The target was a thioredoxin-dependent peroxiredoxin from unclassified Candidatus Gracilibacteria.

Target sequence: MINLEKKYEILISGEIYEKSLKDILSGSEKTLIYFYPKDNTPGCTLENKDFSCLRKEFLEKGIQLIGVSKDSIESHKKFVEKQAIENSLISDPELILHKEFGAFGEKNNYGKIIQGVIRSTFLLDSNGNILKEYKNVKATGHAERILKEM

Starting binder: HLKIIKKILKILKKVLKKTKKKILKVVEKYLEDVNNDDELTAEMLKNIIKILEKKATGPMKKAVKKLKYYYKEAVKTGQAKELMTEIMKILEQ

Backbone model:
């Protein structure tokens, strides 16, 4: 069950806030939350830049974009500065939000089974109801594929 | 072409083992991202081949050149994951 009242550190337009998921979701008709493994990796950089590139198109459809990773909020701030993007990013270092959404578990790493973040994306309404789920997705082309379905 | 790739990788086993630490640093950089993403796996393999190109000497240079050719074919046919899996098998031996 998703705890809408728990507060998380979130980067919004380069500034750090502490907000509950309830408060974050109330800011838009719909919210697309995308869980990615780690700041500054090639796949996560690609995914975040792709969502940044399409941000206005999502907003035109009433959808705000929120990224989530286990990195610190300071890492998020440096990441968006380095990539020259303005993505809104939640810091979830204890993996609480990840586990509530089921975005953490077993992965096959070229024949080796590991535990890790499962790249997943969820469309929510303003009340926190999950409208669509995209689990275990590849980074390449992900943002565009989702936009086409909206 | 997987059969041919396996033969080439056996020839390159010593170079792969010599460069294992550098290769695993590349793999670690991509580790959480790429297993189901053939395009990013191909990018990772390109960097691994660069490491092998720098380290290989003598007859091993020809084997790296062959590996680079079959890497391009593997990417073209959507088989970069299989190539990466075979490299990992050798590194784990």
């Amino acid at each position: 069950m998703i705890n809408l009242e728990k507060k998380y550190e979130i980067l919004i337009s380069g500034e750090i806030y502490e907000k509950s998921l309830k408060d974050i979701l109330s800011g838009s008709e719909k919210t697309l939350i995308y869980f990615y493994p780690k700041d500054n990796t090639p796949g996560c950089t690609l995914e975040n830049k792709d969502f940044s590139c399409l941000r206005k198109e999502f907003l035109e459809k009433g959808i705000q974009l929120i990224g989530v990773s286990k990195d610190s909020i300071e890492s998020h701030k440096k990441f968006v500065e380095k990539q020259a993007i303005e993505n809104s990013l939640i810091s979830d270092p204890e993996l609480i939000l990840h586990k509530e959404f089921g975005a953490f578990g077993e992965k096959n790493n070229y024949g080796k089974i590991i535990q890790g973040v499962i790249r997943s994306t969820f469309l929510l309404d303003s009340n926190g109801n999950i409208l669509k789920e995209y689990k275990n997705v590849k980074a390449t082309g992900h943002a565009e594929r989702i936009l086409k379905e909206m | 072409h997987l059969k041919i790739i396996k033969k080439i990788l056996k020839i390159l086993k010593k170079v792969l083992k010599k460069t294992k630490k550098k290769i695993l640093k590349v793999v670690e950089k991509y580790l959480e991202d790429v297993n189901n993403d053939d395009e990013l796996t191909a990018e990772m393999l390109k960097n691994i081949i660069k490491i092998l190109e720098k380290k290989a000497t003598g007859p091993m240079k020809k084997a790296v050149k062959k590996l680079k050719y079959y890497y391009k074919e593997a990417v073209k046919t959507g088989q970069a994951k299989e190539l990466m899996t075979e490299i990992m098998k050798i590194l784990e031996q």

All structures and binding outcomes were computed predictions, not measurements.

## Step 1: N35F/T41R

N35F/T41R replaced binder Asn35, which hydrogen-bonded to the backbone of target Asn108 and Tyr110, and binder Thr41, which also hydrogen-bonded to that tyrosine. Against the starting design, predicted binding was worse. Phe35 lay against both target residues without hydrogen bonds, and Arg41 found no stable partner, suggesting that nonpolar contact could not replace the polar bonds.

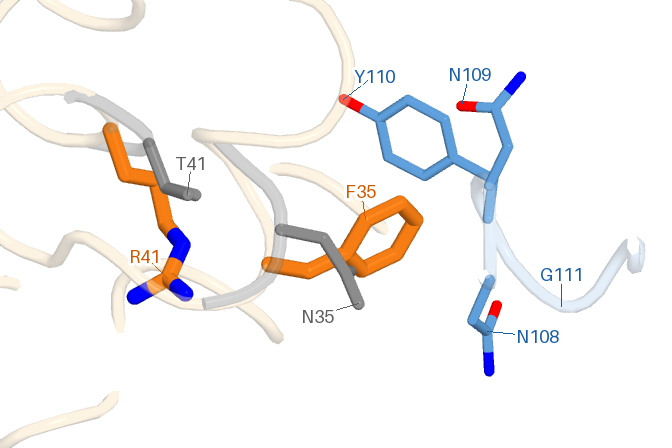
N35F/T41R near target Asn108, Asn109 and Tyr110, with old side chains gray, new ones orange and target residues blue. Dashes in these pictures mark polar contacts in a single prediction; the text counts only contacts that most of the models share.

## Step 2: E32Q/D33E

E32Q/D33E altered two binder acids: Glu32 formed a salt bridge with target Lys70, while Asp33 paired with target Arg119 and hydrogen-bonded to target Thr41, Gly43 and Cys44. This sequence was predicted to bind more loosely than the start. It could not be placed reliably on the target, perhaps because one charge was removed or the other displaced.

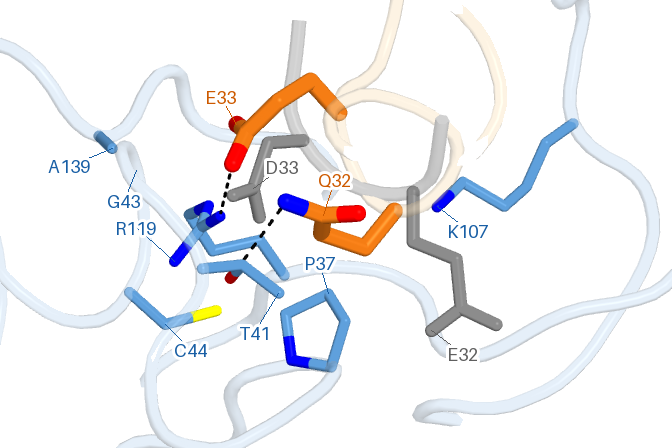
E32Q/D33E with target Thr41, Gly43, Cys44, Lys107 and Arg119.

## Step 3: E39M/T85L

E39M/T85L changed binder Glu39, which paired with target Lys138 and touched Thr140, and binder Thr85, which grazed target Tyr110. The pair was a predicted loss relative to the start. Met39 and Leu85 rested against target Thr140 and Tyr110, respectively, but the salt bridge and some other packing on the tyrosine disappeared, possibly outweighing the added contact.

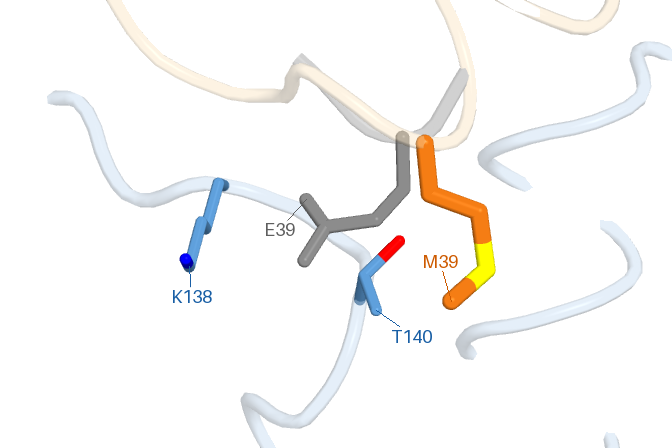
E39M beside target Lys138 and Thr140.

## Step 4: Y30M/E32D

Y30M/E32D replaced binder Tyr30, which lay on target Pro42, and binder Glu32, which contacted target Pro37, Lys70 and Lys107. Compared with the start, predicted binding was far better, and this design became the current lead.

Met30 stayed on the proline, while Asp32 formed its salt bridge with target Lys107 instead of Lys70. Binder Asp33 gained a backbone hydrogen bond to target Arg119, and binder Asn35 traded a bond to target Asn108 for one to Asn109. The shorter acid may have seated this segment better, although neither substitution was tested alone.

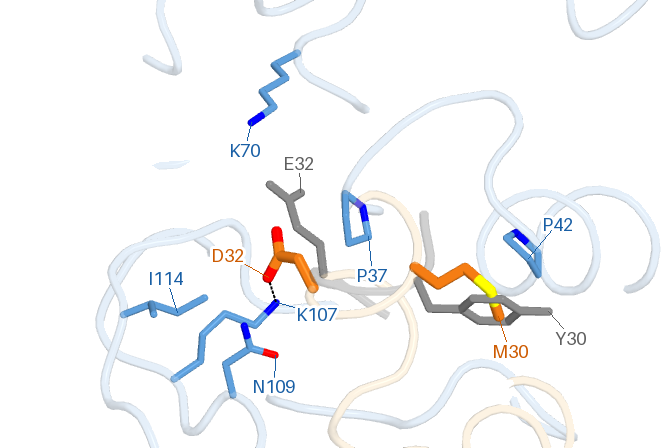
Y30M/E32D among target Pro37, Pro42, Lys70 and Lys107.

## Step 5: L31M/Q79F

L31M/Q79F changed binder Leu31, which in the current lead touched target Tyr110, and binder Gln79, which had no lasting target contact. The pair was a large predicted loss. Met31 shifted to target Asn109, Phe79 remained unengaged, and binder Val34 and Asn35 each lost a hydrogen bond. Either substitution could have disturbed the fit.

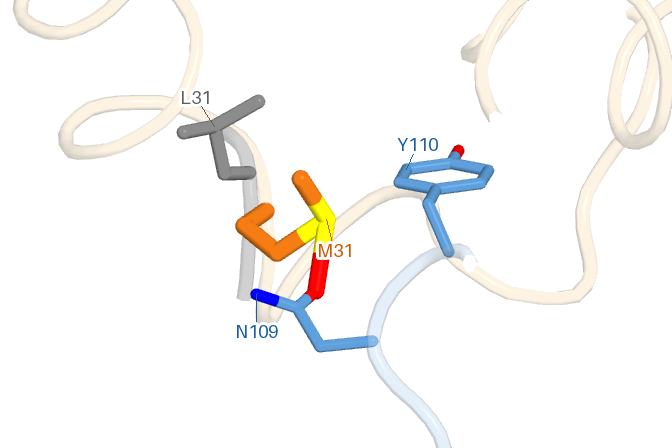
L31M beside target Asn109 and Tyr110.

## Step 6: D33P/M44Q

D33P/M44Q replaced binder Asp33, bonded to target Thr41, Gly43, Cys44 and Arg119, and binder Met44, which leaned on target Tyr110. Against the current lead, predicted binding was far worse, and no dependable pose emerged. Proline lacks both a carboxylate and a backbone amide hydrogen, so it probably dismantled the polar network, though Gln44 may have contributed.

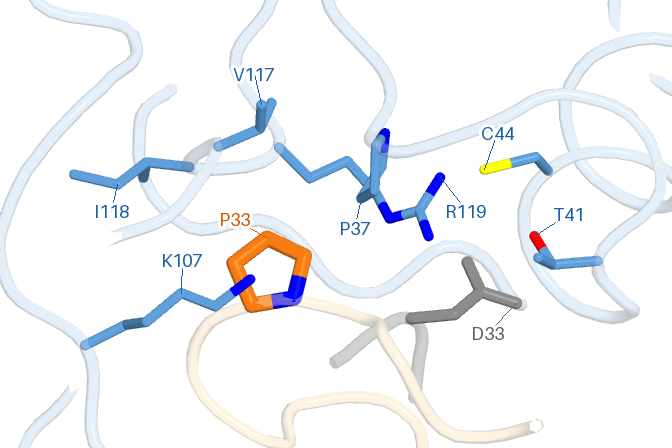
D33P laid onto the earlier design's pose, near target Thr41, Cys44 and Arg119.

## Step 7: L31M/V34T

L31M/V34T altered two binder contacts with target Tyr110: packing by Leu31 and a backbone hydrogen bond from Val34. The prediction was far worse than for the current lead. Met31 only brushed target Asn109 and Ile114, and Thr34 scarcely reached the tyrosine. A polar side chain may have unsettled the helix end, but its effect was not isolated.

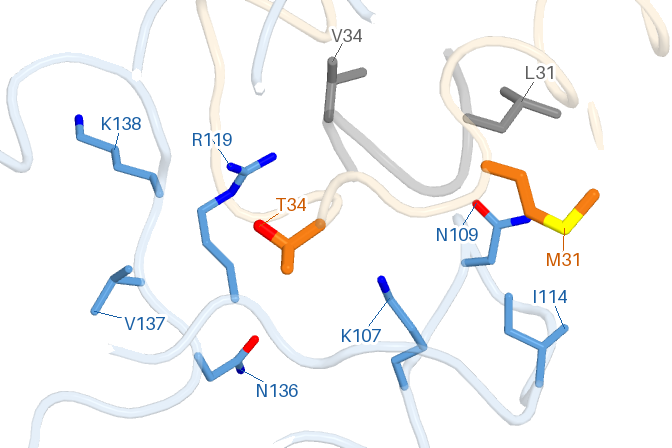
L31M/V34T with target Lys107, Asn109, Ile114 and Arg119.

## Step 8: M30F/M84F

M30F/M84F replaced two binder methionines that rested on target Pro42 and Tyr110, respectively. This sequence was predicted to bind about as tightly as the current lead, which was retained. Each phenylalanine kept its predecessor's partner, and extra packing nearby may have offset hydrogen bonds lost by binder Asp32 and Asp33.

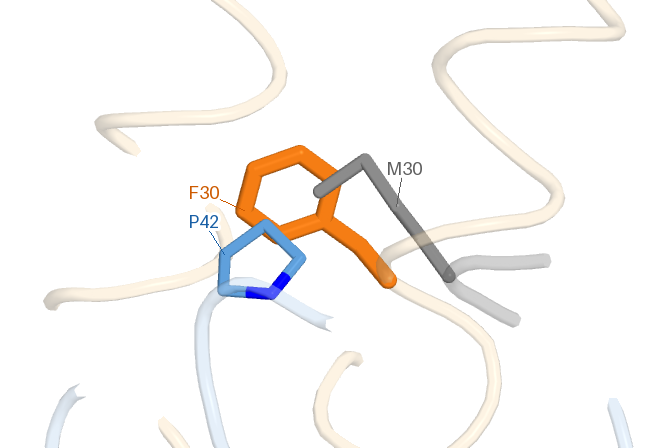
M30F beside target Pro42.

## Step 9: L31E/N35S

L31E/N35S changed binder Leu31, on target Tyr110, and binder Asn35, hydrogen-bonded to target Asn109. The pair was a large loss for predicted binding. Glu31 turned to form a salt bridge with target Lys38, and Ser35 bonded to the backbone of target Asn108. Binder Asp32 and Asp33 each lost a hydrogen bond, suggesting that the new partners pulled the segment out of position.

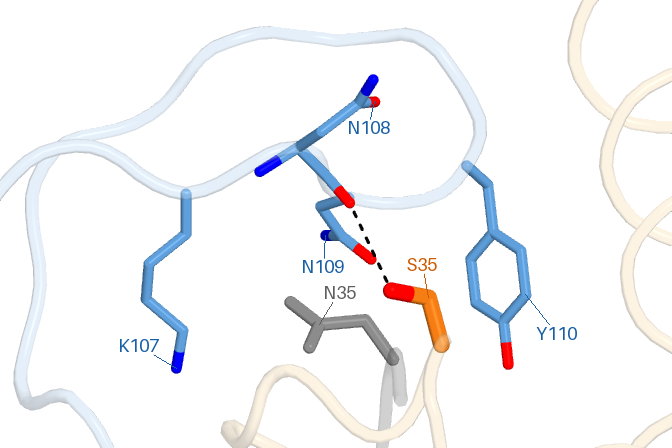
N35S near target Asn108, Asn109 and Tyr110.

## Step 10: D32N/N36Q

D32N/N36Q neutralized binder Asp32, the partner of target Lys107, and lengthened binder Asn36, which hydrogen-bonded to target Asn136 and Val137. Relative to the current lead, computed binding was far worse. Asn32 kept the backbone bond but not the salt bridge, and Gln36 merely grazed target Asn108. Either loss could explain the decline.

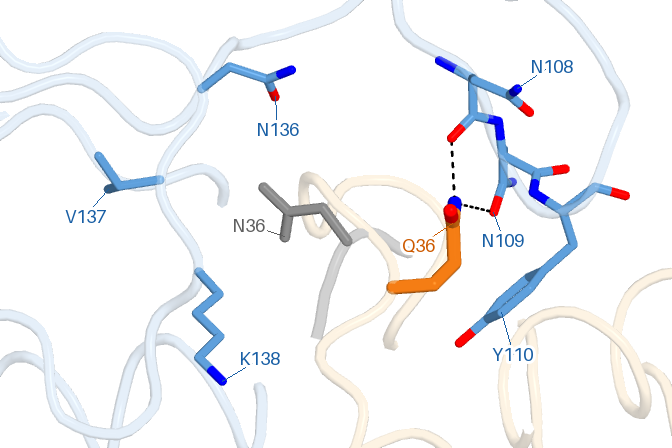
N36Q with target Asn108, Asn136, Val137 and Lys138.

## Step 11: M30L/E92K

M30L/E92K replaced binder Met30, on target Pro42, and binder Glu92, which lightly touched target Lys112. This sequence was predicted to bind more loosely than the current lead. Leu30 and Lys92 made the same contacts as before, leaving the result unexplained.

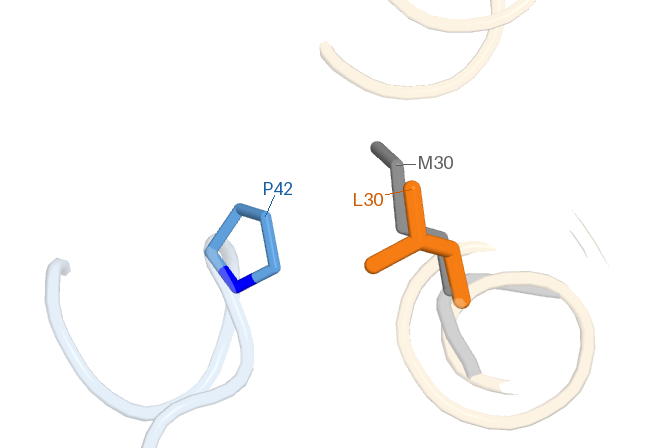
M30L beside target Pro42.

## Step 12: K29R/D33E

K29R/D33E changed binder Lys29, in marginal contact with target Thr41, and binder Asp33, which linked target Arg119 to the backbone of Gly43 and Cys44. The pair was a large predicted loss, with no reliable bound arrangement. Together with step 2, this suggested that the site could not accommodate glutamate's extra methylene.

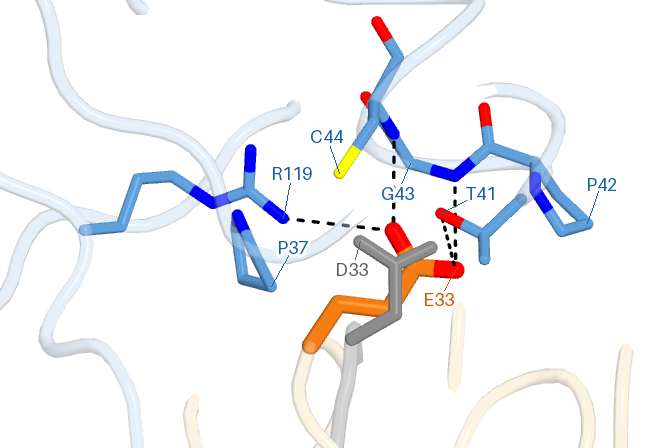
D33E among target Thr41, Gly43, Cys44 and Arg119.

## Step 13: N36K/D37E

N36K/D37E lengthened binder Asn36 and Asp37, which hydrogen-bonded along the target loop from Asn136 to Thr140. Against the current lead, modelled binding was far worse, and the binder's placement was uncertain. Bonds to a backbone demand precise spacing, which the longer side chains probably missed.

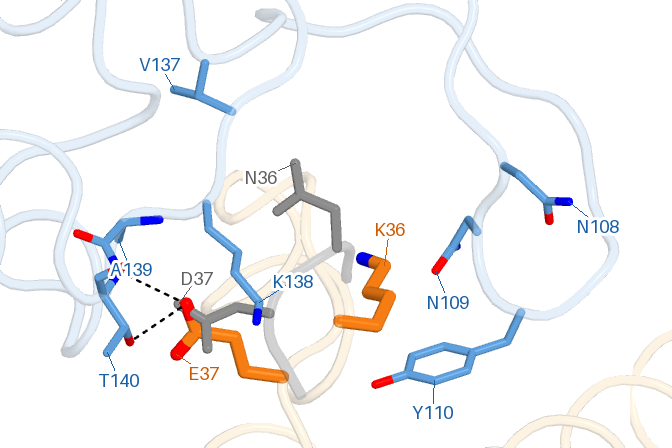
N36K/D37E near target Val137, Lys138, Ala139 and Thr140.

## Step 14: K21D/L31G

K21D/L31G replaced binder Lys21, which had no persistent target partner, and binder Leu31, on target Tyr110. This sequence was expected to bind more loosely than the current lead. Asp21 stayed unengaged, Gly31 only skimmed target Thr41, and binder Asp33 lost hydrogen bonds to target Thr41 and Gly43. Removing the leucine may have let the helix shift.

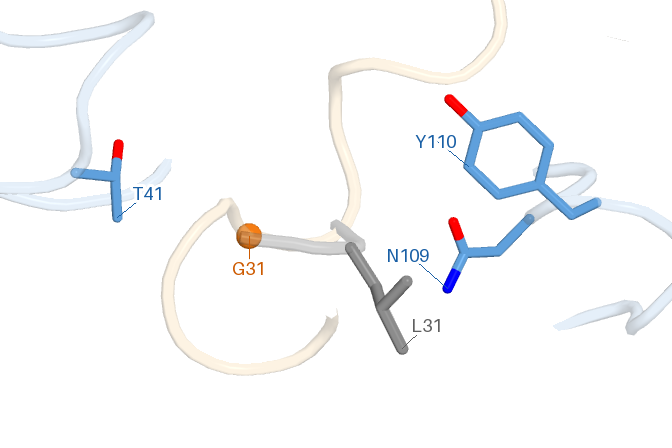
L31G with target Thr41, Asn109 and Tyr110.

## Step 15: L31G/M84L

L31G/M84L changed binder Leu31 and Met84, both in contact with target Tyr110. The pair was a large predicted loss. Leu84 still met the ring, but Gly31 did not. Both glycine variants thus suggested a need for a side chain here, though the contacts did not explain why this one fared worse.

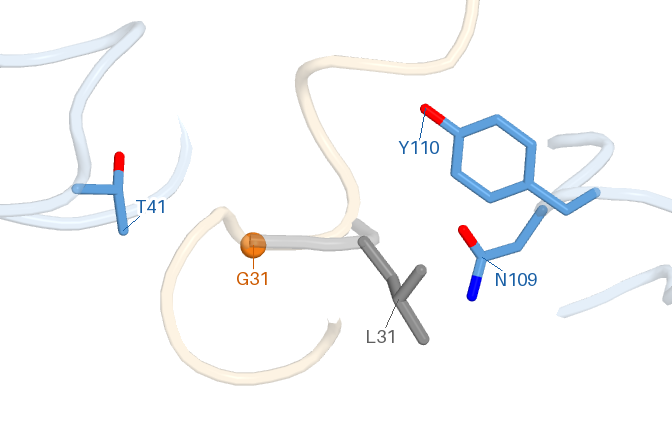
L31G near target Thr41, Asn109 and Tyr110.

## Step 16: K7I/L31M

K7I/L31M replaced binder Lys7, which made no regular target contact, and binder Leu31, on target Tyr110. Compared with the current lead, predicted binding was better, and both substitutions were carried forward. Ile7 remained off the interface, while Met31 held the tyrosine, unlike in steps 5 and 7. Methionine's effect apparently depended on the accompanying substitution, and the contacts alone did not account for the gain.

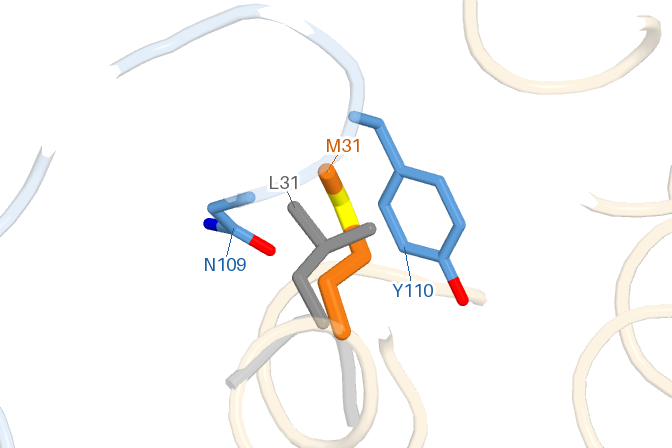
L31M near target Asn109 and Tyr110.

## Step 17: D37E/E39A

D37E/E39A altered binder Asp37, hydrogen-bonded to target Ala139 and Thr140, and binder Glu39, which touched that threonine. This sequence was predicted to bind much more loosely than the current lead, and no trustworthy complex formed. As in step 13, Glu37 may have overreached the target loop, although Ala39 could share the blame.

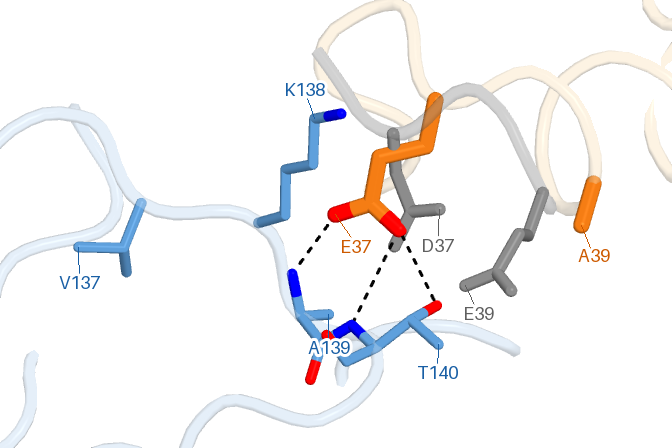
D37E/E39A beside target Lys138, Ala139 and Thr140.

## Step 18: D37S/M88F

D37S/M88F replaced binder Asp37, which engaged target Lys138 through Thr140, and binder Met88, which grazed target Tyr110. The pair was a large predicted loss, and the pose was unresolved. Serine, short and uncharged, probably could not reproduce aspartate's bonds, but the bulk of Phe88 may also have mattered.

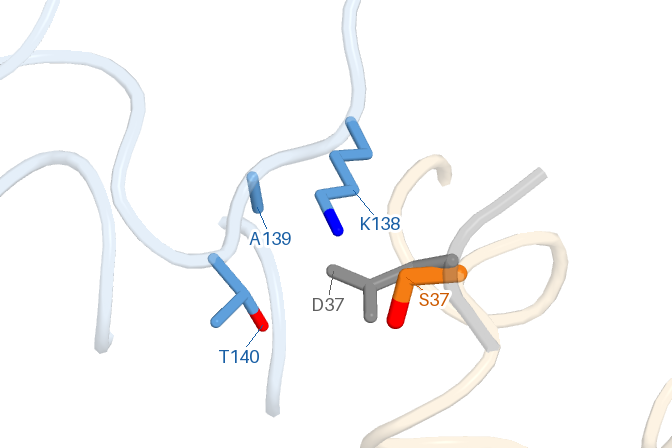
D37S laid onto the earlier design's pose, beside target Lys138, Ala139 and Thr140.

## Final design and target preferences

The best design came from step 16, carried K7I/Y30M/L31M/E32D, and was predicted to bind far better than the start, with a confidently modelled interface.

Final binder: HLKIIKIILKILKKVLKKTKKKILKVVEKMMDDVNNDDELTAEMLKNIIKILEKKATGPMKKAVKKLKYYYKEAVKTGQAKELMTEIMKILEQ

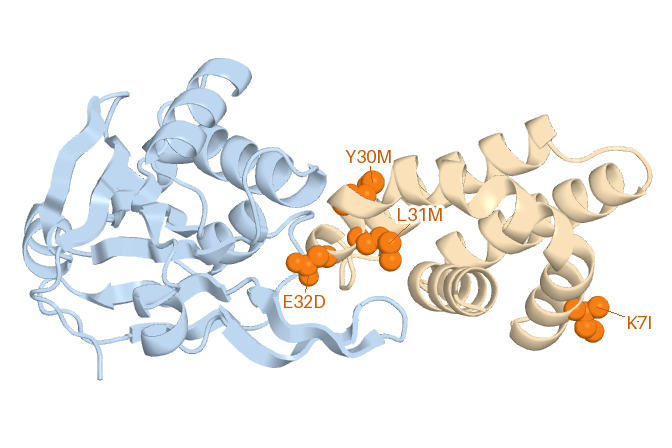
The final complex, with the target pale blue, the binder pale orange and the K7I/Y30M/L31M/E32D side chains as orange spheres.

The predictions favored short polar side chains at the end of the binder's first helix and in the following loop. Binder Asp32 paired with target Lys107, and binder Asp33 joined target Arg119 to the Thr41–Cys44 stretch. Binder Asn35 and Asn36 bonded to target Asn109 and Asn136, respectively, while binder Asp37 held target Ala139 and Thr140.

Around this core, they favored nonpolar packing: methionine or phenylalanine at binder position 30 on target Pro42, and binder Met31, Met44 and Met84 around target Tyr110, with a hydrogen bond from binder Thr41. Although substitutions were tested only in pairs, the predictions argued against replacing binder Asp33 or Asp37, even with glutamate, and against neutralizing its Asp32, exchanging its Asn35, lengthening its Asn36, or placing glycine or an acid at its position 31.